# Minibinder variants against the Lon proteolytic domain

The target is the proteolytic domain of mitochondrial Lon protease homolog 1 from Arabidopsis thaliana.

Target sequence: QTPVGVVMGLAWTSMGGSTLYIETTVVEEGEGKGGLNITGQLGDVMKESAQIAHTVARKIMLEKEPENQFFANSKLHLHVPAGATPKDGPSAGCTMITSLLSLATKKPVRKDLAMTGEVTLTGRILPIGGVKEKTIAARRSQIKTIIFPEANRRDFDELAENVKEGLNVHFVDDYGKIFELAFGY

Starting binder: GNEEFVEEYLNEIAERVNKLKELYEKKSREKGGKASIYEILKDLKKNPEFVKLLDESMDLIEEFYEKANPEARELFEKRRKERGLEPFIIF

The two are predicted to dock like this:
Amino acid sequence: QTPVGVVMGLAWTSMGGSTLYIETTVVEEGEGKGGLNITGQLGDVMKESAQIAHTVARKIMLEKEPENQFFANSKLHLHVPAGATPKDGPSAGCTMITSLLSLATKKPVRKDLAMTGEVTLTGRILPIGGVKEKTIAARRSQIKTIIFPEANRRDFDELAENVKEGLNVHFVDDYGKIFELAFGY
Amino acid sequence: GNEEFVEEYLNEIAERVNKLKELYEKKSREKGGKASIYEILKDLKKNPEFVKLLDESMDLIEEFYEKANPEARELFEKRRKERGLEPFIIF
């Protein structure tokens, strides 16, 4: 089980696939101190995804706990190790939201879970690339449960059976379903 | 021993990674140096030569992990980082 604020994402690299943690923590608390700092050699697309994720997480918390002032009053830091390697792309969006909500709810995600998905401001989950690479990487990291976008179901179904065997895969089209999978234990 | 076994796989993987880097550099020049890493690699994922090299690298890595003991796995992870075999990560 990962610490609060730590969520495993899925990426692809020059060597195929990789699992990486998205880490968030609270830096400072105080009335009106809300904000987000971002590190990890993130490219422009990923930086935008992080800002979108902060907005979406805040919207979700307002819906679930209208009196909770966590995002309004917490200066947060999001980091993606390894810090020296350039990283980019939009599909860590759902992973970032989950990391931020883990902080806000003070609840770690369920164990052996990885996810990938680009998220819109309305919470919709968009398709991603590298389904094969990401599936193989998750298996190598002994991940039992993967969350993929619903739009990538065909990409997953077309993989060889030995790549897919033994995995619990959830296909989602809305972030709310990710919240249930990650925190509904 | 483990050192020779690990180096044999890393050399095969590095050969393919170097070719991937050459394809990346060519695509980056074609785009005038303005394209993001994500845009370049997204486009390269449509190139059959790039995909073949990536698949071959994945096959070598999977074969390595099937055969490797824990000490070899640790040495492999250390040396791949030292050699810079993952110069970028795309989500």

All structures here are computed, and every verdict on binding rests on a predicted score for the interface, not on a measurement.

## Variant 1: Tyr38Leu + Leu54His

Tyr38Leu + Leu54His is a far poorer predicted binder than its parent, the starting design. In binder helix 2, Leu38 still meets target Asp88 and Gly89 but exchanges Pro90 for Val45. In helix 3, His54 stays against target Trp12, leaves Ser14 and hydrogen bonds to Glu133.

Meanwhile, binder Lys45 loses its salt bridge to that glutamate, and binder Phe50 leaves target Trp12. Histidine may be competing for Glu133 and disturbing the nonpolar cover around Trp12, although either mutation could be responsible. Neither is kept.

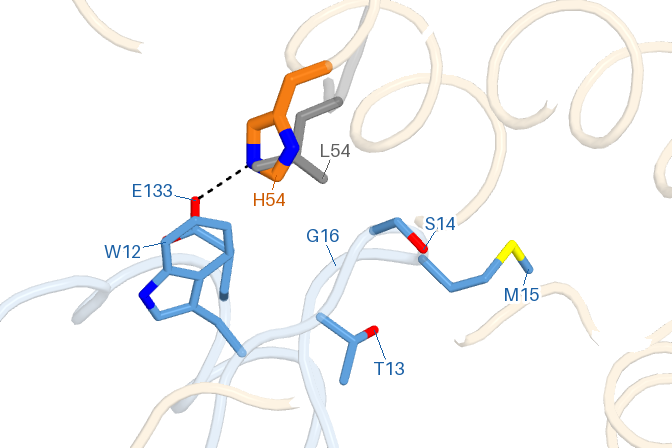
Leu54His near target Trp12, Ser14 and Glu133, with the old side chain gray, the new one orange and target residues blue. Here and below, any dashes link polar atoms that lie close in one sampled model; the discussion ignores those that don't recur across predictions.

## Variant 2: Phe91Leu

Phe91Leu makes the design much less likely to bind, by the model. The binder's C-terminal phenylalanine fills a pocket that includes target Leu10, Ala11, Leu20, Met46 and Val80, while its backbone hydrogen bonds to Asp88 and Ser91. Leu91 gives all of this up and lies against target Trp12, bonding to its backbone. The tail appears to have slipped out of place, and the parent stays.

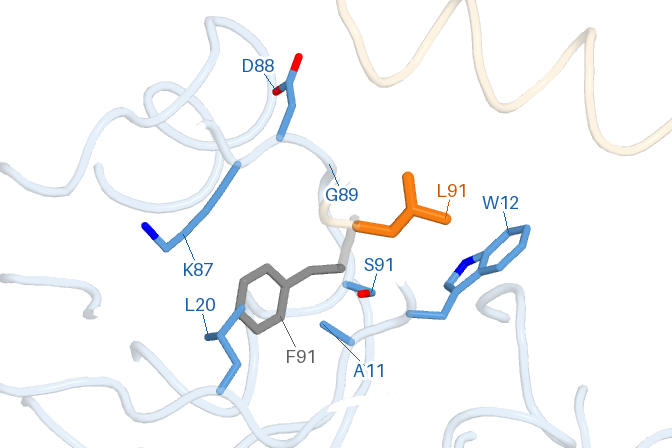
Phe91Leu with target Trp12, Leu20, Asp88 and Ser91.

## Variant 3: Pro87Ile + Phe91Leu

Pro87Ile + Phe91Leu is far superior by the score and becomes the parent. Binder Pro87 only grazes the target, whereas Ile87 rests against target Ser14 and makes a backbone hydrogen bond to it. This time Leu91 occupies the pocket, touching target Leu20, Met46 and Ala92 and pairing with the backbones of Asp88 and Ser91.

Only Pro87Ile separates this variant from the previous one, so it accounts for the rescue of Leu91. Replacing proline frees the backbone and supplies an amide hydrogen, which plausibly helps the tail settle. Whether leucine is preferable to phenylalanine alongside Ile87 is not established.

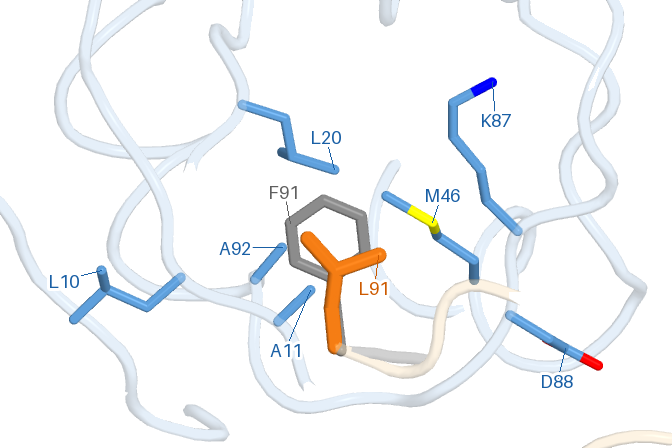
Phe91Leu with target Leu20, Met46, Asp88 and Ala92.

## Variant 4: Leu54Met

With Leu54Met, predicted binding is about the same, and the parent is retained. Binder Leu54 touches target Trp12, Ser14, Gly16 and Glu133, and methionine keeps only the last of these. A close approach between the negative charges of binder Asp55 and target Glu133 also disappears. Less repulsion may offset the lost packing, or those contacts may simply contribute little.

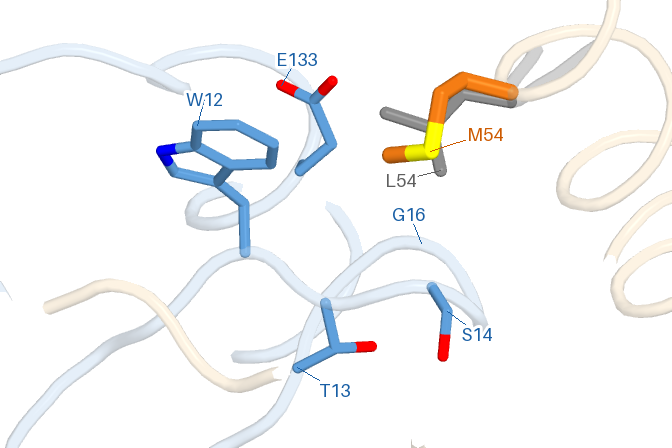
Leu54Met beside target Trp12, Ser14, Gly16 and Glu133.

## Variant 5: Glu86Tyr + Ile89Gln

The model rates Glu86Tyr + Ile89Gln much less likely to bind than the parent. Binder position 86 loses its hydrogen bond to target Thr13, and the tyrosine lies against Met15. In the binder's strand, Gln89 preserves the backbone pairing with target Pro86 and Asp88 and adds a hydrogen bond to Ser18, but loses contact with Lys87. The salt bridge from binder Asp55 to target Lys132 also goes.

The new bond may not repay the cost of placing a polar amide where isoleucine sat. The two effects cannot be separated, and both mutations are dropped.

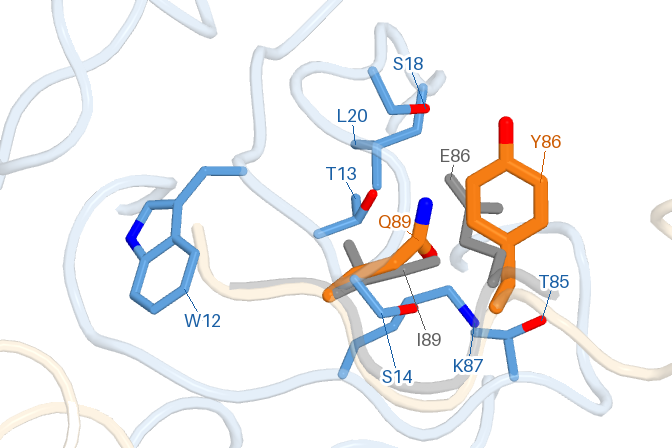
Glu86Tyr + Ile89Gln among target Thr13, Ser18, Thr85 and Lys87.

## Variant 6: Leu20Met

Leu20Met, in binder helix 1, is roughly level with the parent by the score and is not carried forward. Both side chains touch target Ser14, suggesting that either nonpolar residue can serve here. Elsewhere, binder Met58 replaces Glu62 against target Ile136.

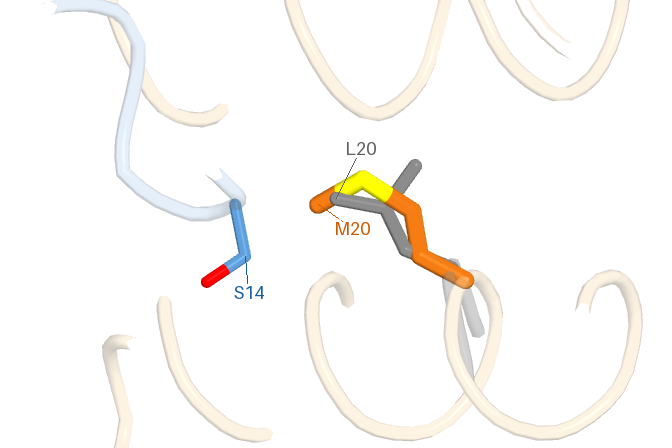
Binder Leu20Met next to target Ser14.

## Variant 7: Arg80Lys

Arg80Lys gives about as good a predicted binder as the parent, which stays. From binder helix 4, lysine leans on target Met15 just as arginine does. Both offer a long aliphatic stem and a positive tip, so the contact probably has no special need for arginine's guanidinium group.

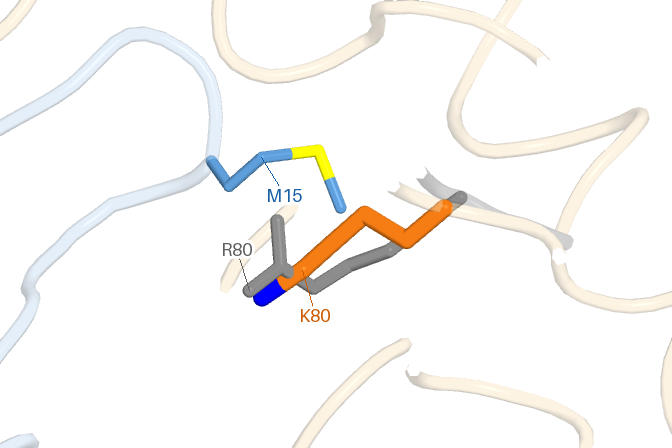
Arg80Lys beside target Met15.

## Variant 8: Phe88Leu

By the score, Phe88Leu is far inferior to the parent, and it is discarded. Phe88, in the binder's strand, spans target Trp12, Thr13 and Ser14. Leucine reaches only Ser14, though it gains a backbone hydrogen bond there. Binder Leu41 and Phe50 also come away from target Trp12, and binder Lys45 loses its salt bridge to target Glu133.

The aromatic ring seems to organize the cluster around Trp12. New hydrogen bonds, including ones to target Asp88 and Ser18, do not make up for its removal.

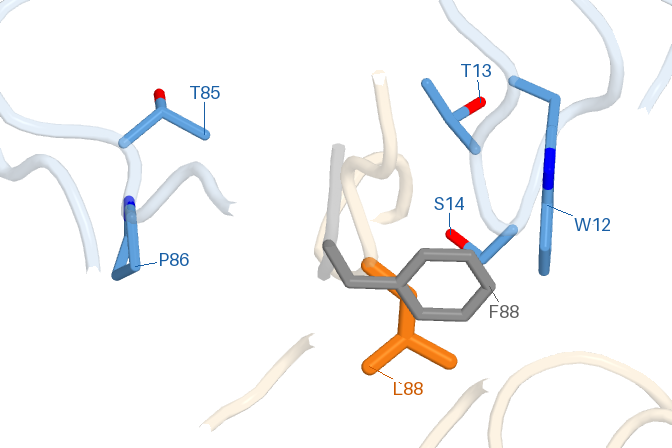
Phe88Leu with target Trp12, Thr13 and Ser14.

## Variant 9: Leu54Gly + Ile90Leu

Leu54Gly + Ile90Leu yields a poorer predicted binder, leaving the parent in place. Binder Gly54 has no lasting contact with the target. Leu90 retains its packing and backbone bond with target Trp12 but leaves Asp88, and the salt bridges to target Lys132 and Glu133 are lost. Glycine removes a side chain and tends to destabilize helices, so it may loosen helix 3, but a cost from Ile90Leu cannot be excluded.

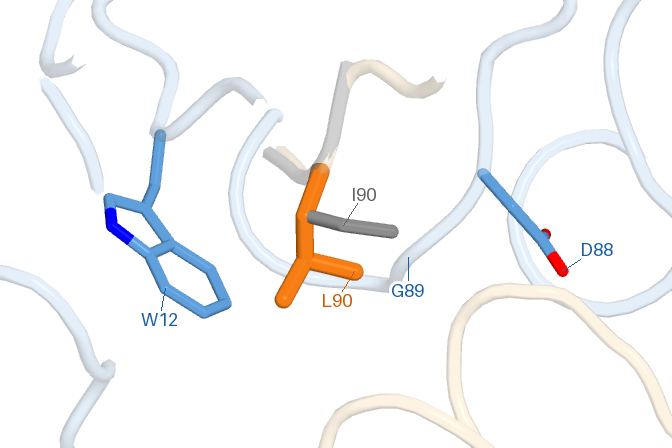
Ile90Leu near target Trp12, Asp88 and Gly89.

## Variant 10: Phe76Ser + Glu86Asp

With Phe76Ser + Glu86Asp, the design is less likely to bind, by the model, and neither mutation is kept. Binder Phe76 only brushes target Met15, and serine makes no stable contact. Asp86, a methylene shorter than glutamate, loses the hydrogen bond and packing with target Thr13. Insufficient reach is one plausible cause, and weaker packing within the binder after removal of the ring is another.

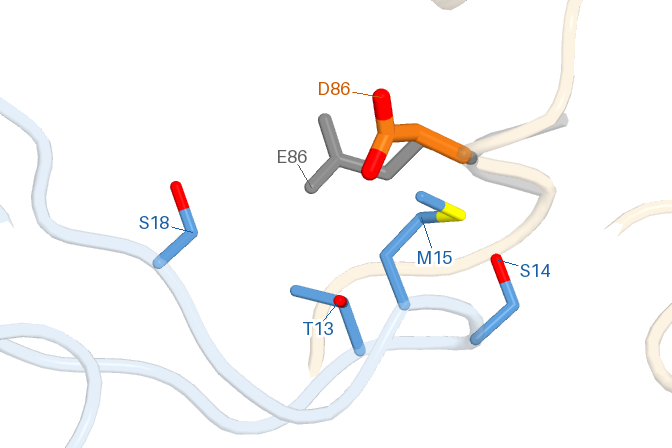
Glu86Asp with target Thr13, Ser14, Met15 and Ser18.

## Variant 11: Val17Ser

Val17Ser is inferior by the score, so the parent stands. Val17, in binder helix 1, has only glancing contact with target Ser14 and Met15, and serine has none that persists. Binder Leu85 also loses its contact with target Met15. The direct change is small, so valine may matter chiefly as nonpolar support for the residues around this target loop.

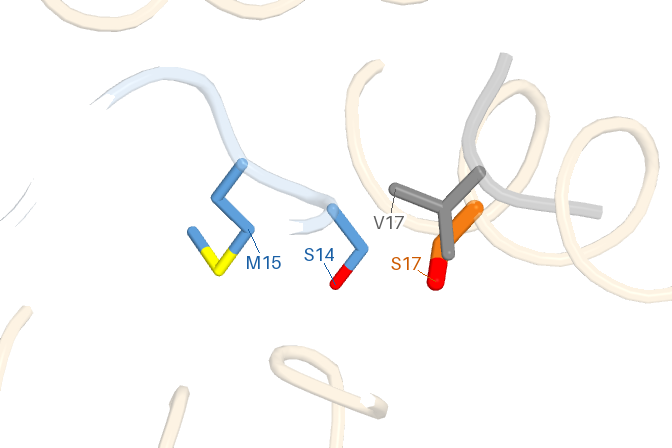
Val17Ser near target Ser14 and Met15.

## Variant 12: Lys45Val + Ile87His

Lys45Val + Ile87His is a much poorer predicted binder and is set aside. Binder Val45 still touches target Trp12 but cannot form lysine's salt bridge with Glu133. His87 keeps both the contact and the backbone bond with target Ser14, while binder Leu54 withdraws from target Ser14, Gly16 and Glu133. The missing charge pair is the most visible explanation, although histidine may carry a cost of its own.

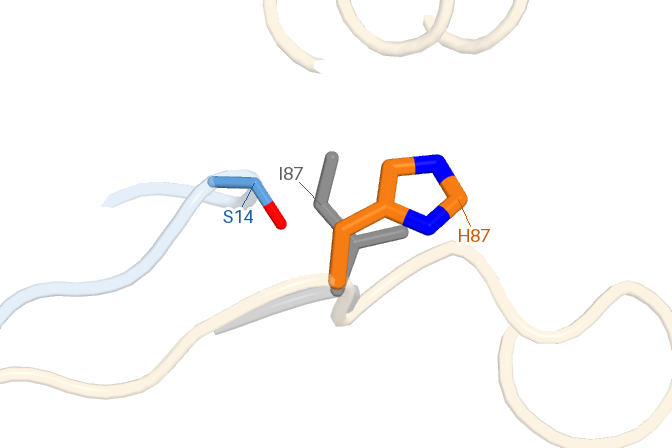
Ile87His beside target Ser14.

## Variant 13: Lys45Met + Leu91Phe

The model finds Lys45Met + Leu91Phe far less likely to bind, and the parent is unchanged. Binder Met45 loses the salt bridge to target Glu133 and scarcely reaches Trp12, which also loses binder Phe50. Phe91 sits in the pocket and touches more of it than leucine does, including target Leu10, Ile22 and Val80, but no longer pairs backbone to backbone with Ser91.

A fuller pocket therefore does not guarantee a better prediction. The result again points toward Lys45, though neither variant that replaces it does so alone.

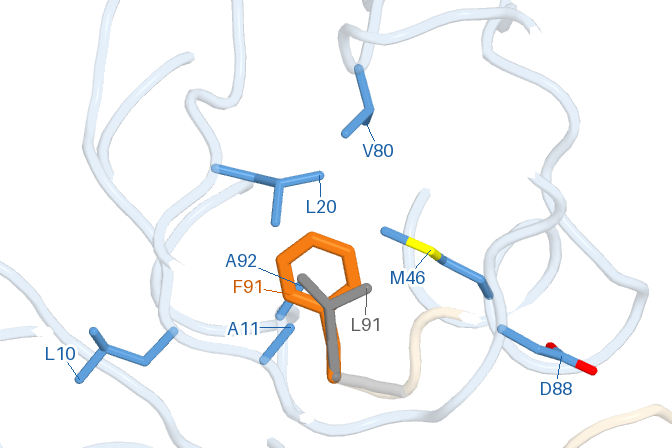
Leu91Phe among target Leu10, Leu20, Met46 and Val80.

## Variant 14: Ile61Leu

Ile61Leu leaves the score essentially unchanged and is not adopted. Either isomer rests against target Met15 from binder helix 3. Around that methionine, binder Phe76 gains a contact as Leu85 loses one, suggesting a nonpolar patch that tolerates modest reshaping.

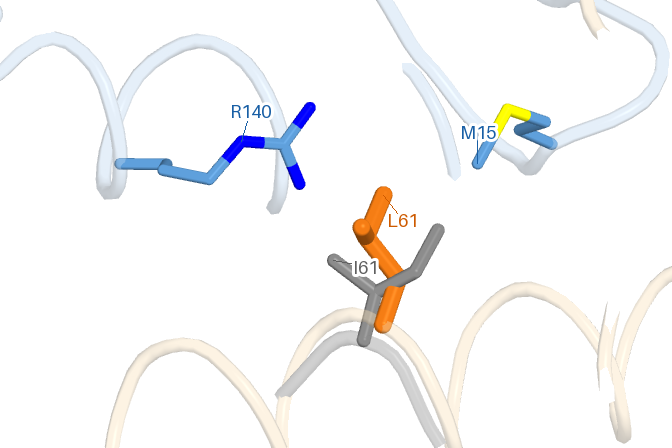
Ile61Leu with target Met15 and Arg140.

## Variant 15: Leu85Asn + Glu86Ile

Leu85Asn + Glu86Ile comes out far inferior by the score, and the parent is kept. Binder Asn85 preserves the backbone bond to target Ser14 and the contact with Met15, but puts a polar group beside that nonpolar side chain. Ile86 touches target Thr13 and Met15 without glutamate's hydrogen bond to Thr13.

Tyrosine, aspartate and isoleucine at binder position 86 all lose this bond, and all appear in poorer predicted binders. That suggests a role for glutamate, although each replacement comes with a second mutation.

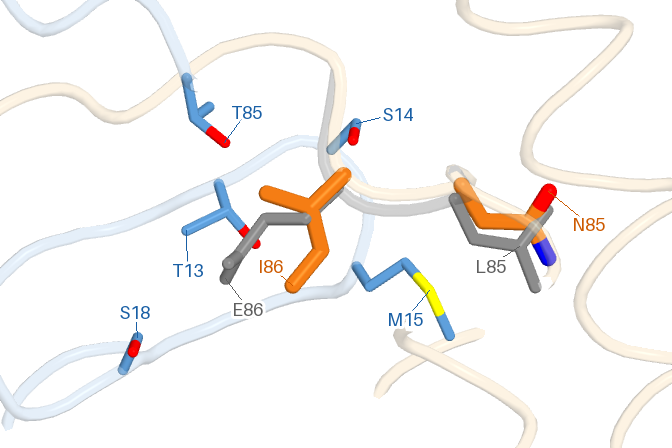
Leu85Asn + Glu86Ile near target Thr13, Ser14 and Met15.

## Variant 16: Ile37Met

Ile37Met is a better predicted binder and becomes the parent. From binder helix 2, isoleucine hardly reaches target Pro86, whereas methionine settles against it. The longer, unbranched side chain probably closes the gap to the nonpolar proline ring. The gain comes even though binder Leu54 loses target Gly16 and Glu133, and binder Ile90 loses target Asp88.

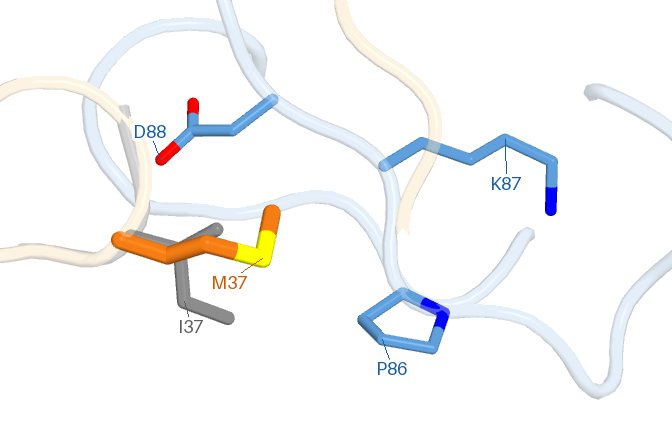
Ile37Met with target Pro86, Lys87 and Asp88.

## The best design: Ile37Met + Pro87Ile + Phe91Leu

The best design carries Ile37Met + Pro87Ile + Phe91Leu. By the model it is far more likely to bind than the starting design, and its interface is predicted with confidence.

Final binder: GNEEFVEEYLNEIAERVNKLKELYEKKSREKGGKASMYEILKDLKKNPEFVKLLDESMDLIEEFYEKANPEARELFEKRRKERGLEIFIIL

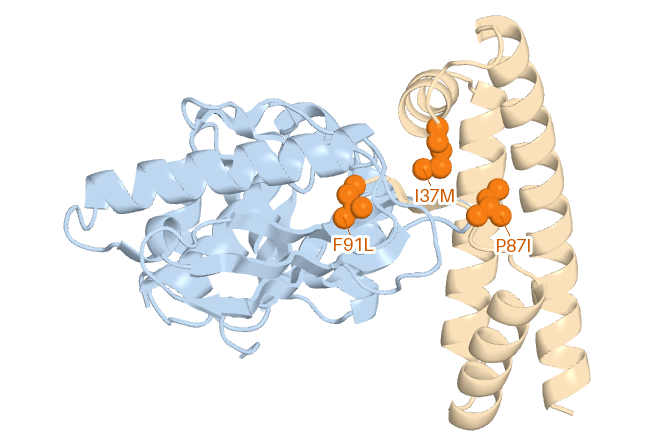
The whole final complex, with the target pale blue, the binder pale orange and the side chains from Ile37Met + Pro87Ile + Phe91Leu as orange spheres.

## What this target wants from a binder

The predictions favor a C-terminal strand held by backbone hydrogen bonds: binder Ile89 to target Pro86 and Asp88, Ile90 to target Trp12, and Leu91 to target Asp88 and Ser91. The last side chain is nonpolar and enters the pocket at target Leu20, Met46 and Ala92. Leucine seats there with isoleucine at binder position 87 but slips out with proline.

Around target Trp12, the model prefers aromatic Phe88 on the binder, together with Leu41 and Phe50. Nonpolar binder residues also suit target Ser14 and Met15: valine is favored over serine at 17, while positions 20 and 61 accept conservative swaps, as does Arg80. At binder position 37, methionine is favored, apparently for its reach to target Pro86.

Among polar contacts, the predictions support keeping binder Lys45 opposite target Glu133 and binder Glu86 beside target Thr13. That evidence comes from paired mutations, and Glu86 touches Thr13 without the hydrogen bond in the best design. Binder Asp55 and Glu62 form salt bridges with target Lys132 and Arg140, respectively, but are untested.

The predictions argue against shrinking binder Phe88 to leucine or pairing Pro87 with Leu91. Less certainly, they disfavor glycine or histidine at 54, polar residues at 85 and 89, and loss of the charge at 45. An added hydrogen bond is no assurance of better predicted binding when nonpolar packing or a salt bridge is lost with it.